# Mutating a nanobody against a CENP-V/GFA domain

The target is a CENP-V/GFA domain-containing protein from Desulfuromonadales.

Target sequence: MEGHFTGSCHCGEVAFEINGKVLNVVNCHCSICRKANGGVFSSFAVVPEEIFTVVKGGDSLTRYAMSDKGEKNFCSVCGAPVFNRNKLYPGIAVVPLGCFEEPARLTPQADIFCADRLPWVTPYGGSNCYDQGFDG

Starting nanobody binder, numbered sequentially rather than by an antibody scheme: DVQLQESGGGLVQAGGSLRLSCAASGSILSFLLVGWWRQAPGKEREFVARIVGNEDILLADSVKGRFTISIDSAENTLALQMNRLKPEDTAVYYCFADGSGEYWGQGTQVTVSS

Co-folded model of the target and the binder:
């Protein structure tokens, strides 16, 4: 998905731009994402850091280290998550889909960590539900 | 579970080349990220190269211009072409995949002699 994308936290204090290709859009069912964002799953865009720019309110971001590897960045004013990083995927920002100005332009292409999926949640992608049970 | 197996390591003289391969028991294209990390004796494991979304490539600054990462979808393998090798490239090289979990291979030793 290539283009110009914009988004912000809920209160508008933090805003970002993306100019280029969003590499993937996924629904993550892992328990870490559930607790980190307070939802039963999380939808997010996978974006190269080089095309992701915080254009407003960078000083209003609070960084929370979720582990040795992962961090979340949220607006200090309204608490909305804006993007995450992980040392295991360098050069990538993970951006909650709900932060985008026009989130309907970004369709989830897959569900991941489906082994952790809550049993009453139906995967959006249907047949592309990767529990990664490759019995090869 | 996914199984990852590296091959292609060995001893090479400085300036030489090696090609590492990583075979996956499932489809390598199904992962969000695949890549290579390395660990030299007494050091922390460090990033070498990765592919995200089967198309976005990043290499560590220390290997740019010398290493190339690629996926061979026909063979279902991840490759690392290492050219102009230096003694500081000596390490155990690990294949890594991220999707439903973090999967690591057992590692393959690369030794570059001066």
């Amino acid at each position: 998905m290539e283009g110009h994308f914009t988004g912000s936290c809920h209160c508008g204090e933090v805003a970002f731009e993306i100019n280029g290709k969003v590499l993937n859009v996924v629904n993550c069912h892992c328990s870490i994402c559930r607790k980190a964002n307070g939802g039963v799953f999380s939808s997010f865009a996978v974006v190269p850091e080089e095309i992701f720019t915080v254009v407003k309110g960078g000083d209003s971001l609070t960084r929370y280290a979720m582990s040795d590897k992962g961090e979340k960045n949220f607006c200090s004013v309204c608490g909305a998550p804006v993007f995450n990083r992980n040392k295991l995927y360098p050069g990538i920002a993970v951006v909650p889909l709900g932060c985008f100005e026009e989130p309907a332009r970004l369709t989830p292409q897959a569900d991941i960590f489906c082994a952790d999926r809550l049993p009453w949640v139906t995967p959006y992608g249907g047949s592309n539900c990767y529990d990664q049970g490759f019995d090869g | 579970d996914v199984q990852l197996q590296e091959s292609g390591g060995g001893l090479v003289q400085a300036g030489g080349s090696l090609r590492l391969s990583c075979a996956a028991s499932g489809s390598i294209l199904s992962f969000l990220l695949v890549g290579w990390w390395r660990q030299a004796p007494g050091k922390e494991r460090e990033f070498v190269a990765r592919i995200v979304g089967n198309e976005d490539i990043l290499l560590a600054d220390s290997v740019k211009g010398r290493f190339t990462i690629s996926i061979d979808s026909a063979e279902n393998t991840l490759a690392l072409q290492m050219n102009r090798l230096k003694p500081e490239d000596t390490a155990v090289y690990y294949c890594f995949a991220d999707g439903s979990g973090e999967y690591w291979g057992q590692g393959t030793q690369v030794t570059v002699s001066s």

Every structure and outcome here comes from computation, not from measurement.

## CDR2 and CDR1

The first round mutates the binder from R to G at position 50, in CDR2. The arginine hydrogen-bonds to the backbone of target P90 and rests against target I92. Predicted affinity drops sharply relative to the running best, here the starting design. The variant has no reliable modelled position on the target. Glycine removes the entire side chain, so the result suggests that R50 is an anchor. The mutation is dropped.

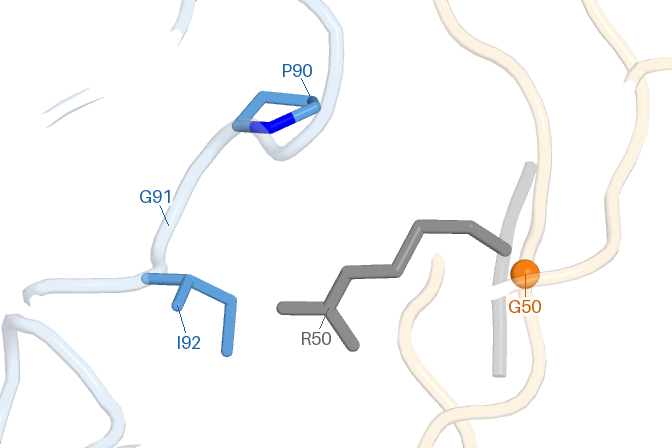
R to G at binder position 50, with the old side chain in gray, the new residue in orange, and target P90, G91 and I92 in blue. Throughout, dashed lines are the polar contacts of just the one model drawn; the text goes by what most predictions agree on, which may be fewer bonds.

Round two pairs S to T at position 30, in CDR1, with V to M at position 52, in CDR2. Binder S30 grazes target F134, while binder V52 sits against target L23 and I92. In terms of predicted binding, the pair is a step backward from the running best and is set aside. The threonine meets target F134 and D135, and the methionine adds target V46 and Y89 to the valine's partners. Touching more of the target need not help. A long, flexible methionine may fit less well than a compact valine, but this round cannot separate the mutations.

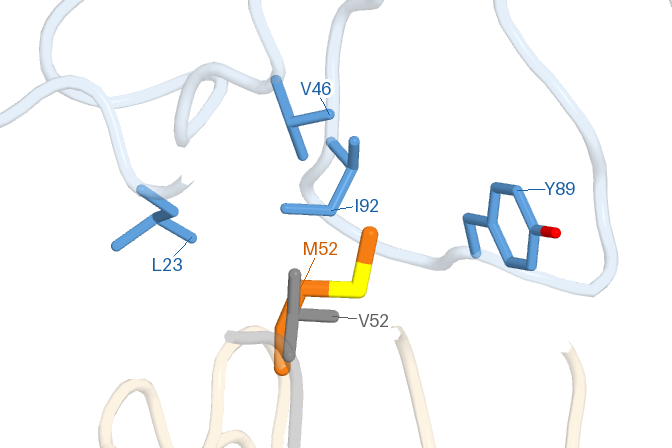
V to M at binder position 52, with target L23, V46, Y89 and I92.

Round three tries R to K at position 50, replacing the arginine that engages target P90 and I92. The variant looks like a far worse binder than the running best in the prediction, and it cannot be placed on the target with confidence. Lysine keeps the positive charge, so charge alone seems insufficient. The site probably depends on arginine's reach and its flat, hydrogen-bonding guanidinium group. Binder R50 stays.

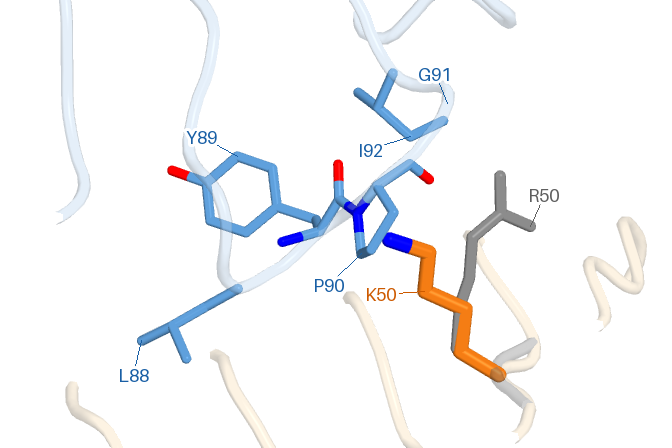
R to K at binder position 50, overlaid on the earlier design's pose, with target L88 through I92.

## The CDR3 flank

Round four mutates Y to K at position 103, where the binder's tyrosine only brushes target Q132. Predicted recognition of the target improves, and the variant becomes the running best. The lysine makes no lasting contact, and binder L32 loses its contact with target V46, so the contacts do not explain the gain. Longer-range attraction to an acidic residue such as target D135 is one possibility.

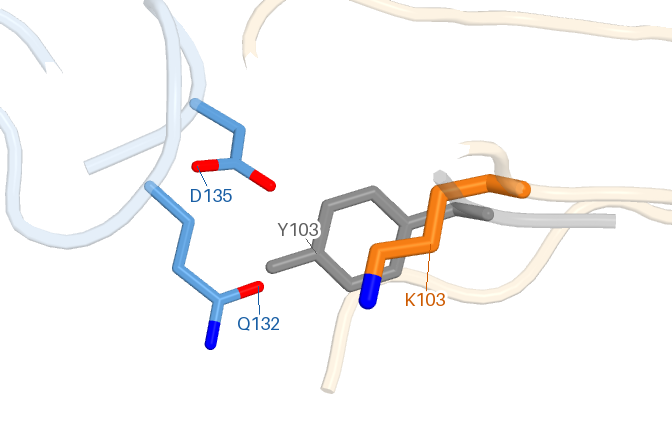
Y to K at binder position 103, with target Q132 and D135.

## CDR2 and the target strand at K21 and L23

Round five mutates E to L at position 55. The binder's glutamate lies against target K21 and L23 and forms a salt bridge with that lysine. Computed affinity decreases relative to the running best, so the glutamate stays. Leucine only skims target K21. It cannot pair with a positive charge, and its nonpolar surface apparently offers too little in exchange.

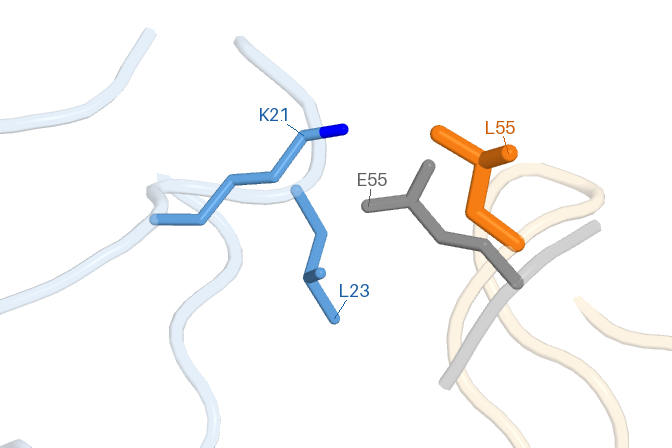
E to L at binder position 55, with target K21 and L23.

Round six mutates G to S at position 53, where the binder's glycine has no consistent partner on the target. In terms of predicted binding, this is an improvement over the running best, and it is carried forward. The serine settles against target L23 and hydrogen-bonds to its backbone. The likely lesson is that even a hydrophobic target residue offers polar backbone atoms that a small side chain can use.

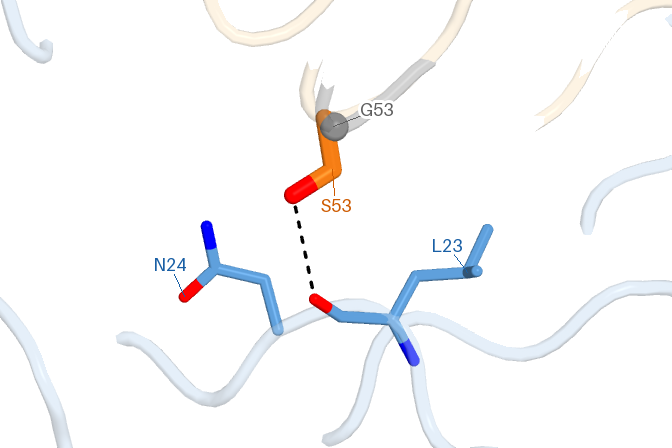
G to S at binder position 53, with target L23 and N24.

## The target loop around Y89 and the neighbouring strands

Round seven combines R to Y at position 50 with F to Y at position 96, in CDR3. The arginine bonds to the backbone of target P90, and the phenylalanine leans on target L88. The modelled variant looks like a much worse binder than the running best and is discarded. No dependable bound arrangement emerges. Losing the arginine could account for this, given the earlier replacements, but the effect of binder Y96 alone is unknown.

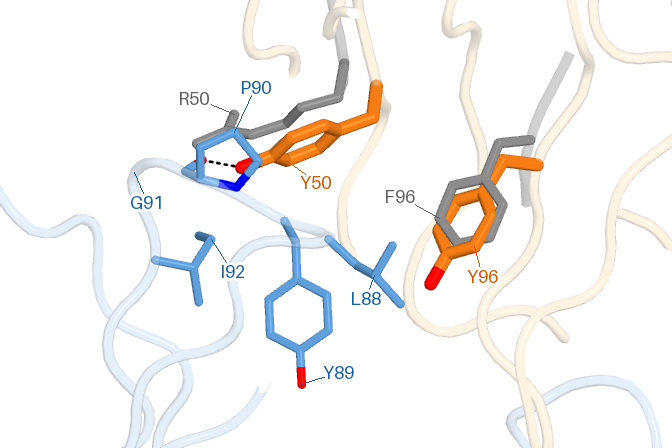
R to Y at binder position 50 and F to Y at position 96, with target L88 through I92.

Round eight mutates S to F at position 53, replacing the serine bonded to the backbone of target L23. Predicted recognition is about equal to that of the running best, which keeps its serine. The ring gives up the hydrogen bond but spreads over target L23, N24, V46 and F134. Elsewhere, binder S30 gains target D135 and binder W37 gains target P90, while binder V52 and E55 lose target L23. The gains and losses appear to cancel.

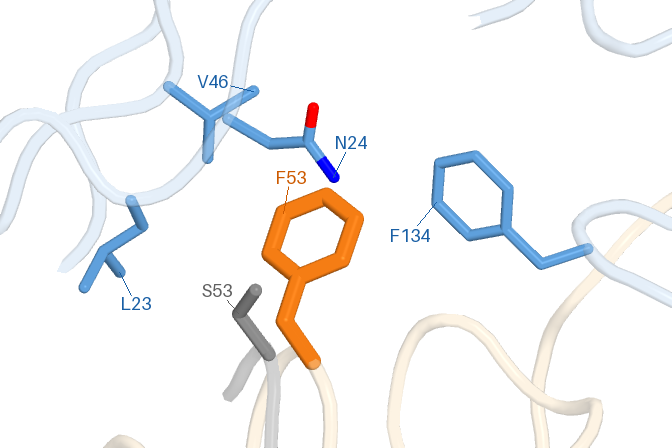
S to F at binder position 53, with target L23, N24, V46 and F134.

Round nine mutates L to E at position 33, a CDR1 leucine that presses against target Y89. Expected affinity falls far below that of the running best, and the leucine stays. The variant finds no convincing placement on the target. A carboxylate is costly to pull out of water, which probably makes it a poor partner for this aromatic ring.

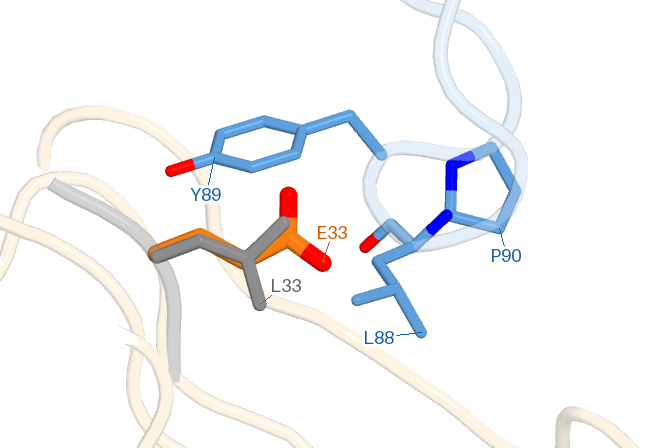
L to E at binder position 33, overlaid on the earlier design's pose, with target L88, Y89 and P90.

## The target surface around L23 and F134

Round ten joins S to Y at position 53 with D to H at position 56. Both original CDR2 residues touch target L23, the serine also bonding to its backbone. In terms of computed binding, the pair is a step backward from the running best and is not kept. The tyrosine hydrogen-bonds to target N24 and contacts target V46 and F134. The histidine touches target L23 and P48 and hydrogen-bonds to target E50. These additions may not repay the lost backbone bond and the separation of binder V52 from target L23, though neither mutation can be blamed alone.

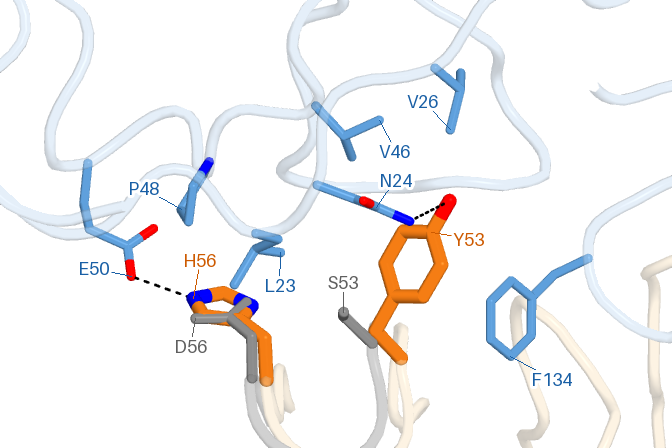
S to Y at binder position 53 and D to H at position 56, with target L23, N24, V46, P48, E50 and F134.

Round eleven tests S to T at position 30 by itself, at the serine that lightly touches target F134. The variant looks like neither a better nor a worse predicted binder than the running best, so the serine remains. Threonine makes fuller contact with target F134 to no evident benefit. This points to binder M52 as the likelier liability in round two, although the running best has changed since then.

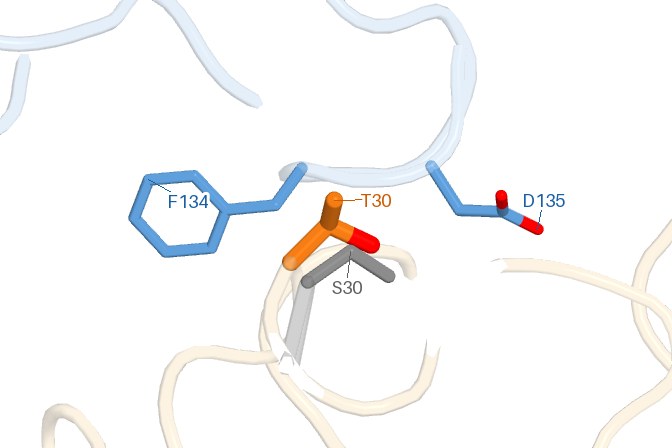
S to T at binder position 30, with target F134 and D135.

Round twelve mutates V to T at position 52, the valine lying against target L23 and I92. Modelled recognition is far poorer than in the running best, and the mutation is rejected. No trustworthy complex is predicted. Threonine has nearly valine's shape but swaps a methyl for a hydroxyl, so polarity against this hydrophobic patch is the probable cost. Together with the methionine result, this suggests that the position prefers something both nonpolar and compact.

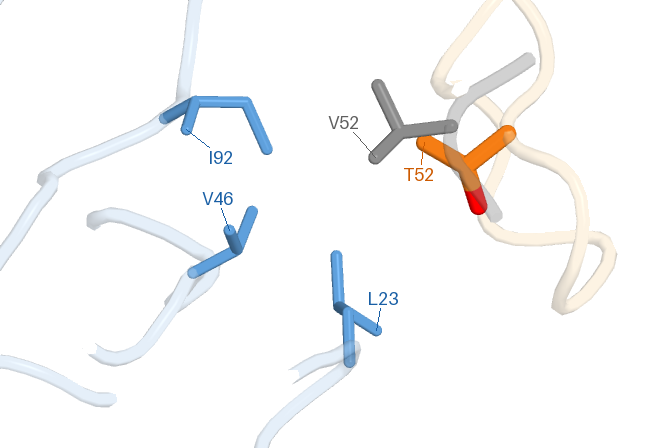
V to T at binder position 52, with target L23, V46 and I92.

## CDR1 and CDR3 at target L88 and Y89

Round thirteen combines L to I at position 33 with E to S at position 102. The leucine contacts target Y89, while the CDR3 glutamate rests on target L88 and forms a salt bridge with target K69. Predicted affinity increases relative to the running best, and both mutations are carried forward. Isoleucine keeps the contact with target Y89, whereas serine loses the salt bridge and scarcely reaches target L88. The contacts alone do not explain the gain. Isoleucine may fit the ring better, or the glutamate may cost more to desolvate than its bridge returns, but neither mutation is isolated.

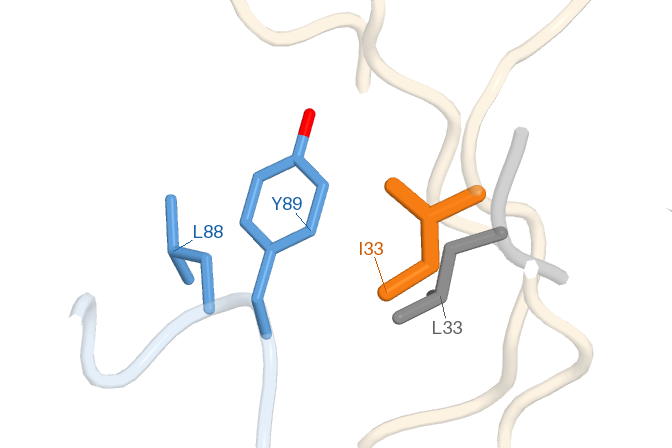
L to I at binder position 33, with target L88 and Y89.

Round fourteen mutates S to T at position 102, where the serine makes glancing contact with target L88. In terms of expected binding, this is neither a clear gain nor a clear loss, and the running best stands. Threonine touches the same leucine just as faintly, so its extra methyl probably has little to engage.

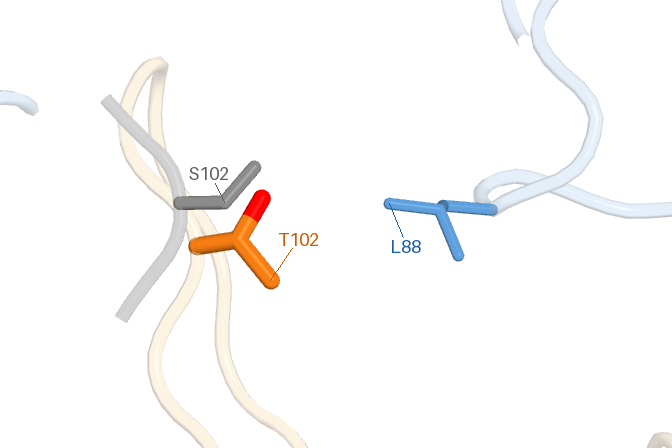
S to T at binder position 102, with target L88.

Round fifteen pairs D to E at position 98 with G to F at position 99, both in CDR3. The aspartate lies against target Y89 and hydrogen-bonds to it, while the glycine makes a backbone-to-backbone hydrogen bond with target F113. The modelled variant looks like a worse binder than the running best and is dropped. The glutamate still touches target Y89 and the phenylalanine reaches target V26, V94 and I112, but both hydrogen bonds disappear. Binder L32 also trades target Y89 for target N24. Either larger side chain could disturb the loop geometry those bonds require.

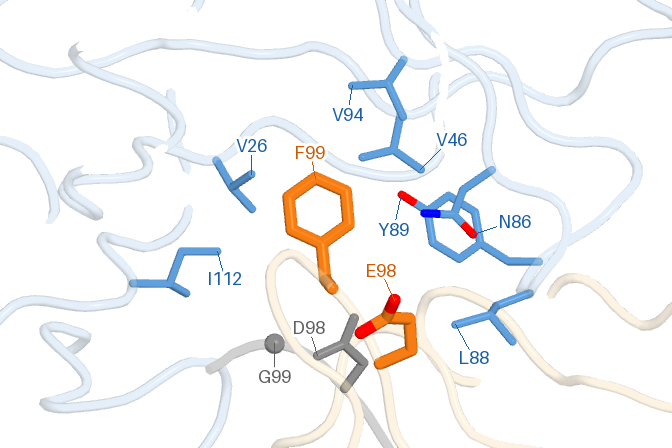
D to E at binder position 98 and G to F at position 99, with target residues including V26, Y89, V94 and I112.

## The whole interface

The overall best design comes from round thirteen and is predicted to bind far better than the start. It carries L to I at position 33, G to S at position 53, E to S at position 102 and Y to K at position 103.

Final sequence: DVQLQESGGGLVQAGGSLRLSCAASGSILSFLIVGWWRQAPGKEREFVARIVSNEDILLADSVKGRFTISIDSAENTLALQMNRLKPEDTAVYYCFADGSGSKWGQGTQVTVSS

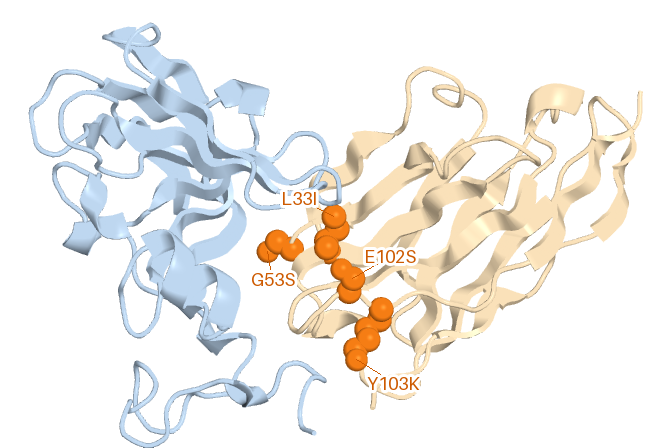
The final complex, with the target in pale blue, the binder in pale orange and side chains that differ from the start as orange spheres.

The predictions favor a binder that surrounds target L88, Y89 and P90 with nonpolar and aromatic side chains, here binder L32, I33, W37, F47, L58, F96 and W104, while R50 bonds to that loop's backbone. In CDR2, they favor compact, nonpolar V52 against target L23 and I92, and acidic E55 opposite target K21. Serine at binder position 53 reaches the target backbone, although phenylalanine fares about as well. In CDR3, they favor keeping D98 and G99, hydrogen-bonded to target Y89 and F113, with lysine rather than tyrosine at 103. Serine and threonine are both tolerated at 102.

The changes to avoid, by these predictions, are replacing binder R50, putting an acid at 33 or a hydroxyl at 52, and removing the salt bridge at 55. Added bulk often touches more of this target, but in these rounds it does not improve predicted binding.